# Redesigning an antibody against a Kaistia acyl carrier protein

The target was an acyl carrier protein from Kaistia, a member of a family that ferries growing acyl chains between enzymes.

Target sequence: MNPFNRSGNIELARSVIAAALELPTEGVPADGTIETVPGWDSIGHVRIILAIETHRGERLPPEEMLRAIDVPSVAELLG

The binder was an antibody Fv, numbered here sequentially along each chain.

Starting design: VH: EVKLEESGGGLVQPGGSMKLSCAASGFDLHLYALDWVRQSPEKGLEWVAEIFNSKKGGAIHYAESVKGRFTVSRDDSKSSVYLQMNSLRAEDTGIYYCSGPLFFYWGQGTLVTVSA VL: QVVLTQSPGIMSASPGEKVTITCSASSSVEGLYWFQQKPGTSPKLWIYSTSNLLSGVPARFRGSGSGTSYSLTISRMEAEDAATYYCQQQSETSETFGGGTKLEIK

Computed backbone of the complex, before any changes:
């Protein structure tokens, strides 16, 4: 795995989550999680999923939606 | 695969008590809120209670119709959520579902019948 | 608390007809969810956040709306679409379901 690609996806994931939750990007640290990032409730989770689907151009099945629990997992889902 | 399985329903007299269980698997329960929803022919689907994950203080919200009579709890180590129902009334009769995360998954339901 | 009013309560449609089910909210909501339920089964999430079909939901379904007015549309009724449909809103402190719309095949 290319470390530069992993780092780029982390920053993209932070930006996606911040936009979805209406936070500044600094409010979403690289180790941020569904438990630690403010506003990551059910509505916020759906907004993050919608943003991932928009980026990928395809719908996520429910089991993938549940894997979006932190910045690294969102980065992985963004592909 | 995500799976929710309700249990504990049955026949109970008005004024009685009953405890329902929801066993969860296929996801990390401590990260998510789960909900109890009931269904009757008269009212259709009716939300009953929600218990949030432990990081949100385990916040609990109840429908007005059950406040003071029902208590929801969770045991993340057993991957389970519970609904303690006290002072049961005929209008509490219905199929009780455990649902979540995000209402994406539902159990099969457990029937509660409150009848004299 | 937000009250959701579904209309109609019951309706019939012939195969191939366009079906529209409405859901009105007593105050503005951020988005609406739709559930399909067939007799003897649990509800299934069908449309999330107003217009997004869950994976596996037929493309003939469409969700739309904003504010207080929302709808579920079936472009061309199929026999398998006969079911009860519930709308739902979600908030931080409560969830509310509509009263349901029973859709029957003629």

The site on the target took in a loop from Ile34 to Asp41, a helix from Ser42 to Glu53, and a loop and helix from Arg59 to Ile69. Every structure and outcome here came from computer prediction rather than measurement, and real binding may differ. Each mutant was compared with the parent sequence, meaning the best design up to that point.

## Leucine in place of heavy-chain Phe104

This CDR-H3 mutation improved predicted binding and was kept. The starting design had no reliably modelled position on the target, whereas the mutant settled with Leu104 against the target's Pro62 and Met65. A smaller, branched side chain may have suited that nonpolar patch better than a flat ring.

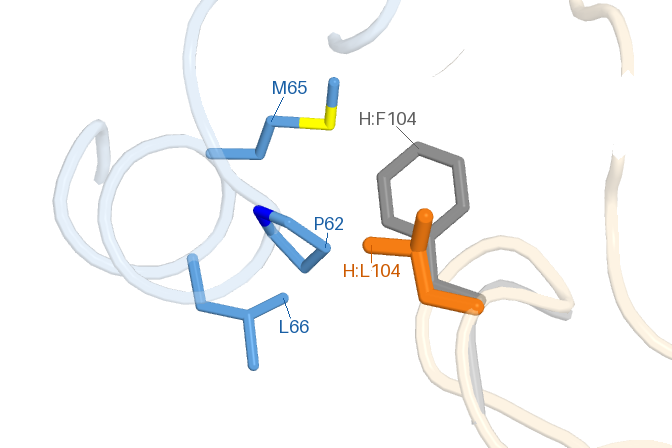
Leucine (orange) in place of heavy-chain Phe104 (gray), with target Pro62, Met65 and Leu66 (blue). In every panel, a dashed line is a polar contact in that particular model; only those that persist from model to model count as bonds in the text.

## Asparagine in place of heavy-chain Lys56

Predicted binding was unchanged, and the parent sequence stayed. In CDR-H2, lysine had only grazed the target's Ile34–Asp41 loop, and the shorter asparagine made no lasting contact. There was apparently little to lose.

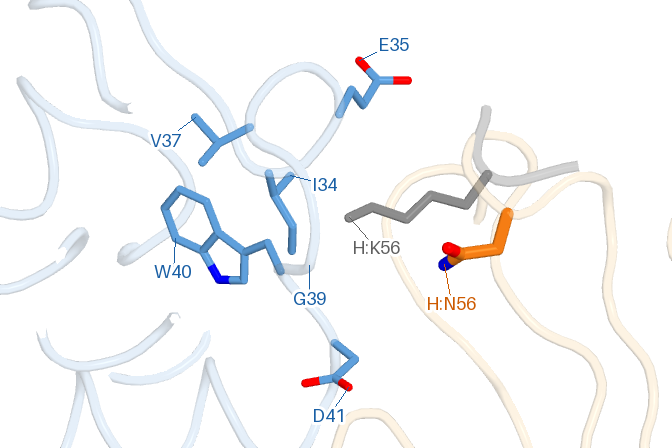
Asparagine in place of heavy-chain Lys56, with the target's Ile34–Asp41 loop.

## Phenylalanine in place of heavy-chain Tyr105

Removing this CDR-H3 hydroxyl made no real difference to predicted binding, so tyrosine remained. The ring still met the target's Pro62 and now reached Glu63 and Leu66, which heavy-chain Phe27 also touched. The extra contact brought no evident benefit.

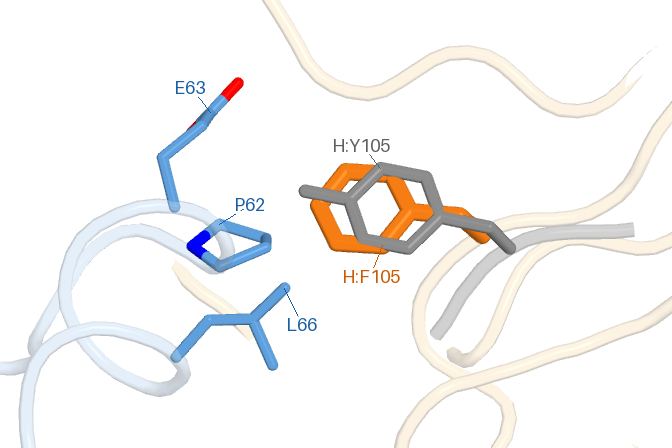
Phenylalanine in place of heavy-chain Tyr105, with target Pro62, Glu63 and Leu66.

## Aspartate in place of light-chain Asn52

This CDR-L2 mutation reduced predicted binding and was dropped. Asparagine had rested against the target's Leu50 and Arg59, hydrogen-bonding to the arginine. Aspartate kept only Leu50 and brought a negative charge near the target's Glu53, so repulsion probably compounded the lost bond.

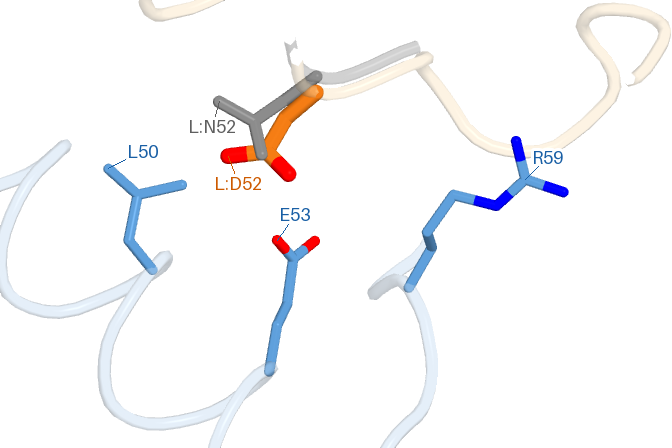
Aspartate in place of light-chain Asn52, with target Leu50, Glu53 and Arg59.

## Alanine in place of light-chain Leu54

Predicted binding was sharply reduced, and leucine stayed. This CDR-L2 residue had lain against the target's Met65; with only a methyl group left, the antibody could no longer be placed with confidence. Leucine may have filled space or supported its own loop.

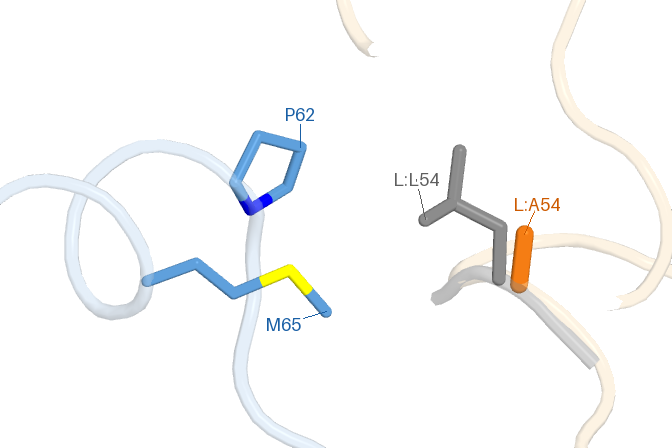
Alanine in place of light-chain Leu54, with target Pro62 and Met65.

## Tryptophan in place of heavy-chain Tyr32

With this CDR-H1 mutation, predicted binding improved, giving a new parent sequence. Tyrosine had contacted the target's His45 and Leu66 and hydrogen-bonded to the Leu66 backbone. Tryptophan gave up the bond but kept both neighbours and took over Ile34 from heavy-chain Leu31. Nonpolar coverage seemed to matter more here than the hydroxyl.

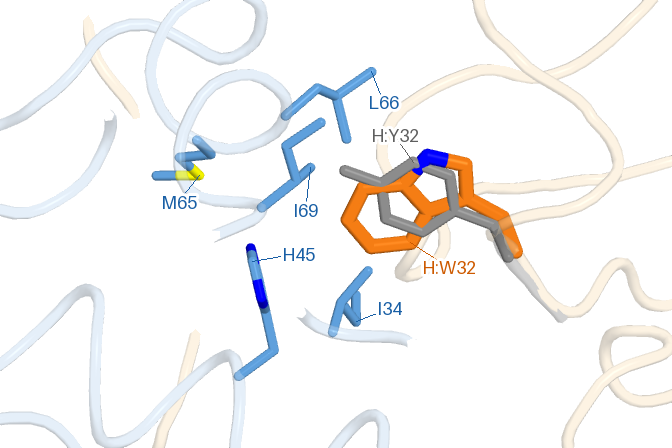
Tryptophan in place of heavy-chain Tyr32, with target Ile34, His45, Met65, Leu66 and Ile69.

## Tyrosine in place of heavy-chain Lys56, histidine in place of heavy-chain Tyr105, phenylalanine in place of light-chain Tyr33

Together these reduced predicted binding, and none was kept. Lys56 had by now formed a hydrogen bond to the target's Trp40 backbone; tyrosine lay against Trp40 and Asp41 and bonded to the Asp41 backbone instead. His105 lost the target's Pro62 and only brushed Leu66, which heavy-chain Leu104 picked up. Light-chain position 33 skimmed the target's Val46 either way. No single mutation could be blamed.

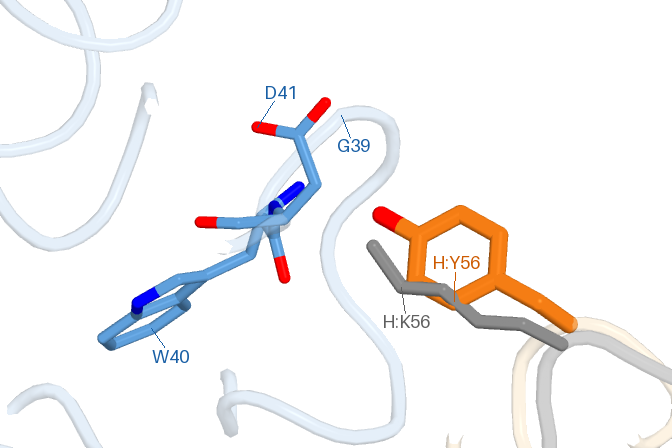
Tyrosine in place of heavy-chain Lys56, with target Gly39, Trp40 and Asp41.

## Tyrosine in place of light-chain Leu54

The larger residue reduced predicted binding and was discarded. Leucine had only lightly touched the target's Met65 in this parent sequence, while tyrosine covered Pro62 and Met65. However, heavy-chain Leu104 traded Pro62 for Leu66, and light-chain Ser55 lost the target's Pro61. The ring probably crowded its neighbours.

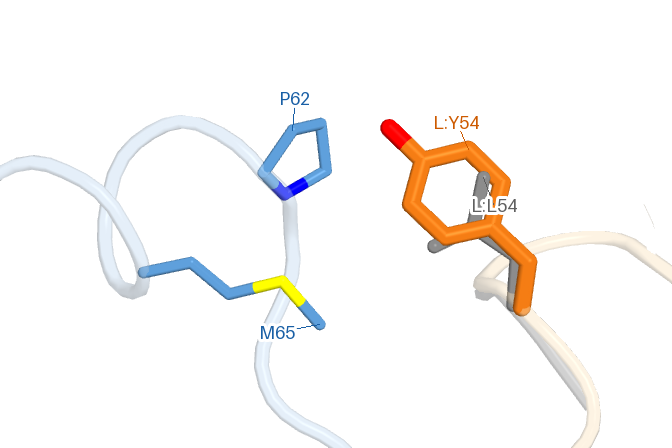
Tyrosine in place of light-chain Leu54, with target Pro62 and Met65.

## Alanine in place of heavy-chain Lys55

Trimming this CDR-H2 side chain improved predicted binding, and the mutant became the parent sequence. Both residues sat against the target's Glu35, where lysine had formed no salt bridge. Heavy-chain Leu31 regained the target's Ile34 and Trp32 reached Ile69, suggesting that the smaller residue let CDR-H1 settle closer.

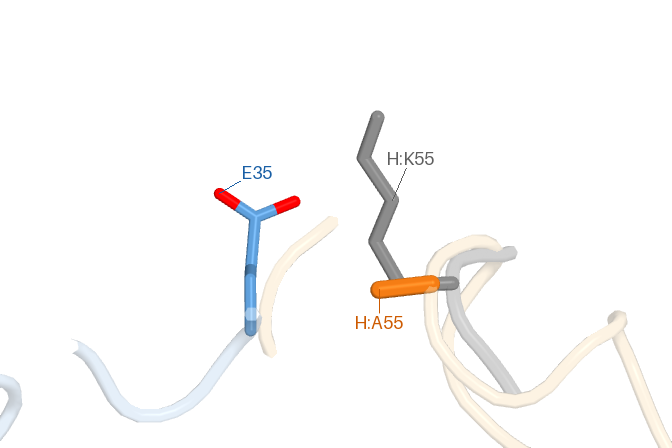
Alanine in place of heavy-chain Lys55, with target Glu35.

## Phenylalanine, isoleucine and glutamate in place of heavy-chain Trp32, Pro101 and Leu102

This combination greatly reduced predicted binding and was rejected. Trp32 had contacted the target's Ile34, His45, Leu66 and Ile69, Pro101 its Leu66, and Leu102 its Ser42 and His45. The mutant had no dependable placement. Burying a charge or losing proline's rigidity in CDR-H3 could have been costly, but the effects were not separated.

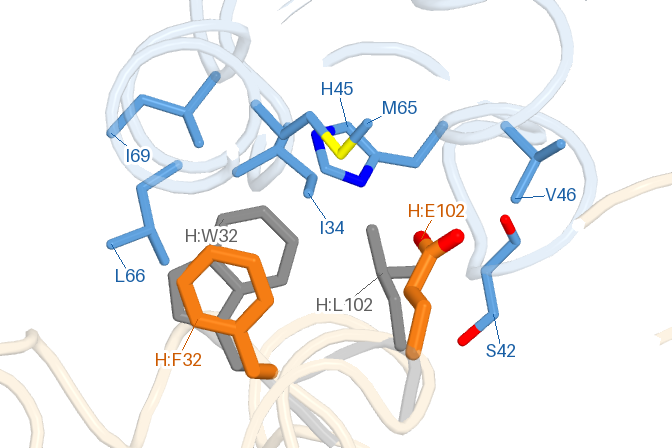
Phenylalanine and glutamate in place of heavy-chain Trp32 and Leu102, with target residues including Ile34, Ser42, His45 and Leu66.

## Methionine and glutamine in place of heavy-chain Leu34 and Phe52, serine in place of light-chain Glu92

Predicted binding improved, and all three were carried forward. None of the old residues had held a contact with the target, nor did Met34; Gln52 just reached the target's Asp41, and Ser92 its Ile43. Elsewhere, heavy-chain Lys56 settled against the target's Trp40 and light-chain Ser49 against Leu50. The gain may have been indirect and could not be assigned to one mutation.

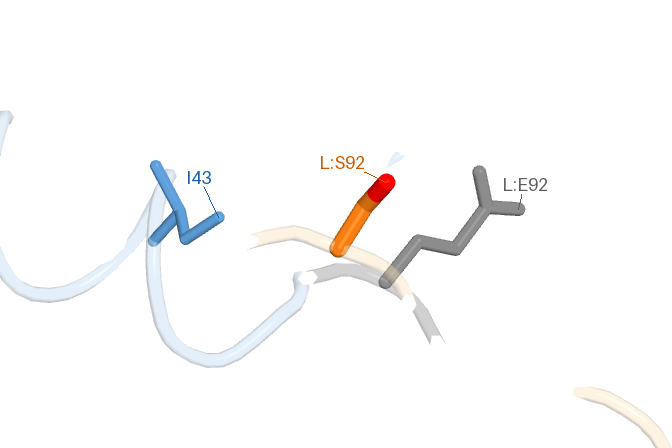
Serine in place of light-chain Glu92, with target Ile43.

## Phenylalanine in place of heavy-chain Trp32

On its own, this mutation left predicted binding unchanged, and tryptophan stayed. Phenylalanine held the target's Ile34, Leu66 and Ile69 but lost His45, while light-chain Ser49 lost Leu50. A nonpolar ring seemed sufficient, pointing to the CDR-H3 mutations as likelier causes of the earlier collapse.

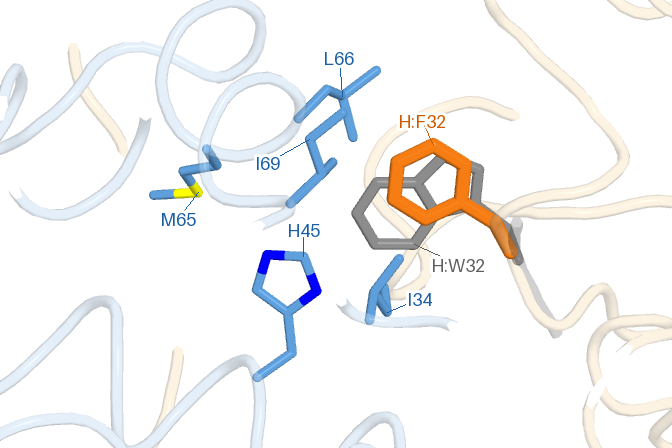
Phenylalanine in place of heavy-chain Trp32, with target Ile34, His45, Met65, Leu66 and Ile69.

## Asparagine and isoleucine in place of heavy-chain Lys56 and Leu104, alanine in place of light-chain Tyr48

A large reduction in predicted binding ruled out this mutant. Asn56 lost lysine's contact with the target's Trp40 and its hydrogen bonds to the Ile34 and Val37 backbone, while Ile104 retained Pro62 and Met65. The framework residue Tyr48 had spanned the target's Leu50, Glu53 and Met65, hydrogen-bonding to Glu53; alanine reached none, and light-chain Ser49 also lost Leu50. Removing the tyrosine was a plausible cause, though it was not isolated.

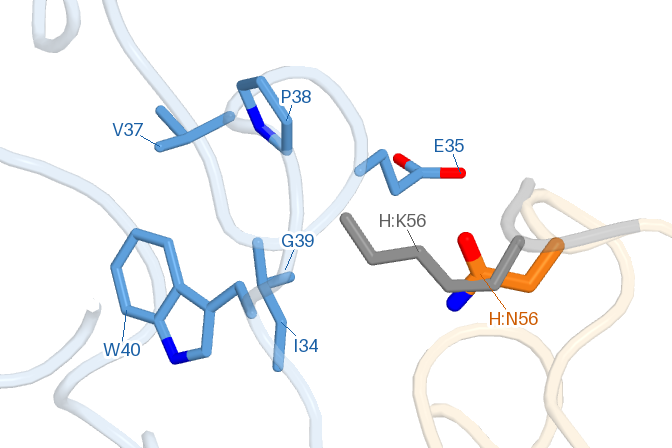
Asparagine in place of heavy-chain Lys56, with the target's Ile34–Trp40 loop.

## Arginine in place of light-chain Asn52

Predicted binding held level, so asparagine remained. By now it only brushed the target's Leu50 and Glu53. Arginine lay against Leu50 and Arg59 and formed a salt bridge with Glu53, but repulsion from Arg59 may have cancelled the benefit.

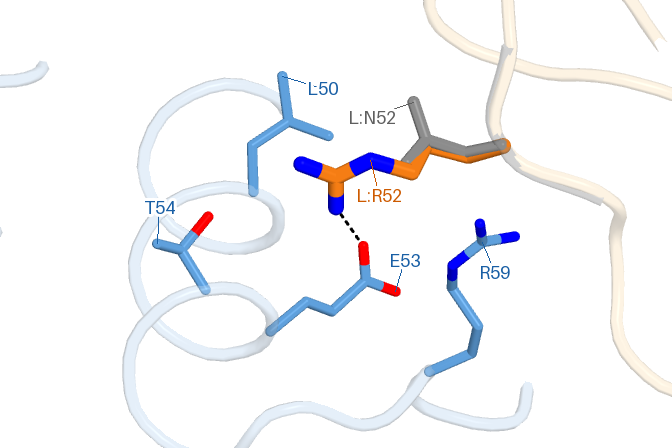
Arginine in place of light-chain Asn52, with target Leu50, Glu53, Thr54 and Arg59.

## Aspartate in place of light-chain Leu54

Here predicted binding was reduced, and leucine was retained. It had lightly touched the target's Pro62 and Met65, whereas aspartate grazed only Met65. Light-chain Tyr48 also lost its packing against the target's Glu53, and Ser49 lost Leu50. A charge beside this nonpolar patch may have unsettled CDR-L2.

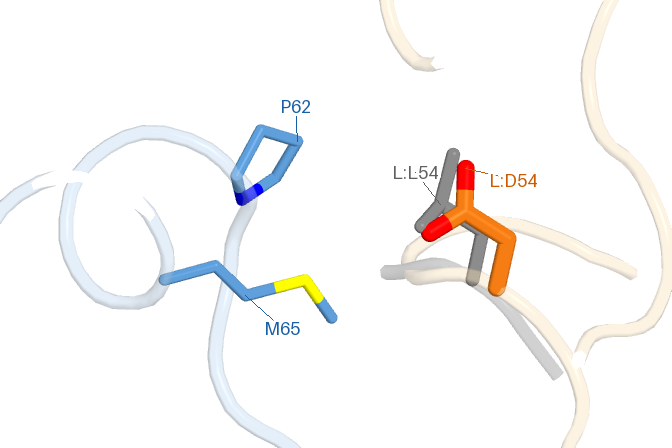
Aspartate in place of light-chain Leu54, with target Pro62 and Met65.

## Leucine and phenylalanine in place of heavy-chain Ala33 and Leu104, leucine in place of light-chain Ser91

These mutations reduced predicted binding steeply and were dropped. Position 33 still skimmed the target's Ser42, Phe104 still met Pro62 and Met65, and Leu91 lost serine's faint contact with Ile43. Light-chain Tyr48 and Ser49 again lost their packing against Glu53 and Leu50. These shifts hardly explained so large a fall, though all three mutations added bulk and one undid the first improvement.

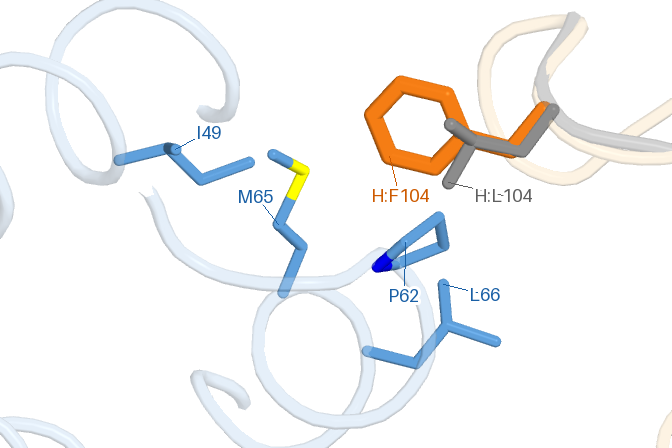
Phenylalanine in place of heavy-chain Leu104, with target Ile49, Pro62, Met65 and Leu66.

## Glycine in place of heavy-chain His30

This CDR-H1 mutation left predicted binding about where it was and was not adopted. Histidine had only glanced off the target's Glu35 and glycine made no stable contact, so the side chain seemed dispensable.

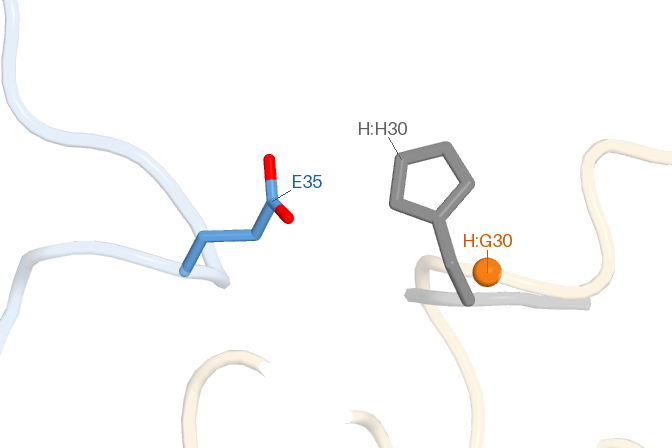
Glycine in place of heavy-chain His30, with target Glu35.

## The resulting design

The best design overall carried heavy-chain Trp32, Met34, Gln52, Ala55 and Leu104 with light-chain Ser92. Its predicted binding was greatly improved over the start, with a confidently modelled interface.

Final design: VH: EVKLEESGGGLVQPGGSMKLSCAASGFDLHLWAMDWVRQSPEKGLEWVAEIQNSAKGGAIHYAESVKGRFTVSRDDSKSSVYLQMNSLRAEDTGIYYCSGPLFLYWGQGTLVTVSA VL: QVVLTQSPGIMSASPGEKVTITCSASSSVEGLYWFQQKPGTSPKLWIYSTSNLLSGVPARFRGSGSGTSYSLTISRMEAEDAATYYCQQQSSTSETFGGGTKLEIK

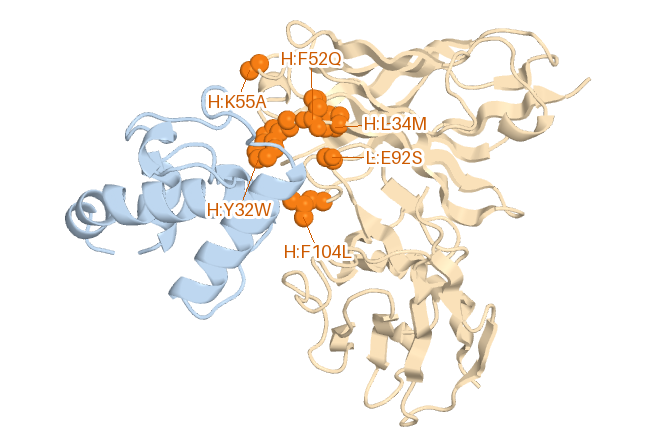
The whole final complex, with the target pale blue, the binder pale orange and the side chains that differ from the start as orange spheres.

## What this target wants from a binder

The predictions favored a nonpolar centre. That meant a nonpolar aromatic ring at heavy-chain 32 against the target's Ile34, Leu66 and Ile69, and leucine rather than phenylalanine at heavy-chain 104 against Pro62 and Met65. Heavy-chain Leu31, Pro101 and Leu102 completed this surface. At light-chain 54, leucine beat smaller, larger and charged replacements despite its modest contact.

Around that centre, they favored a small residue at heavy-chain 55. The modelled interface also drew on heavy-chain Lys56 bonding to the target's loop backbone, light-chain Tyr48 bonding to Glu53, the light-chain Leu53 backbone bonding to Arg59, and a salt bridge from light-chain Glu30 to Arg47, though none was shown alone to be essential.

The predictions argued against negative charge at light-chain 52 or 54 and, less certainly, against removing light-chain Tyr48, changing heavy-chain Pro101 and Leu102, or adding bulk at several positions at once.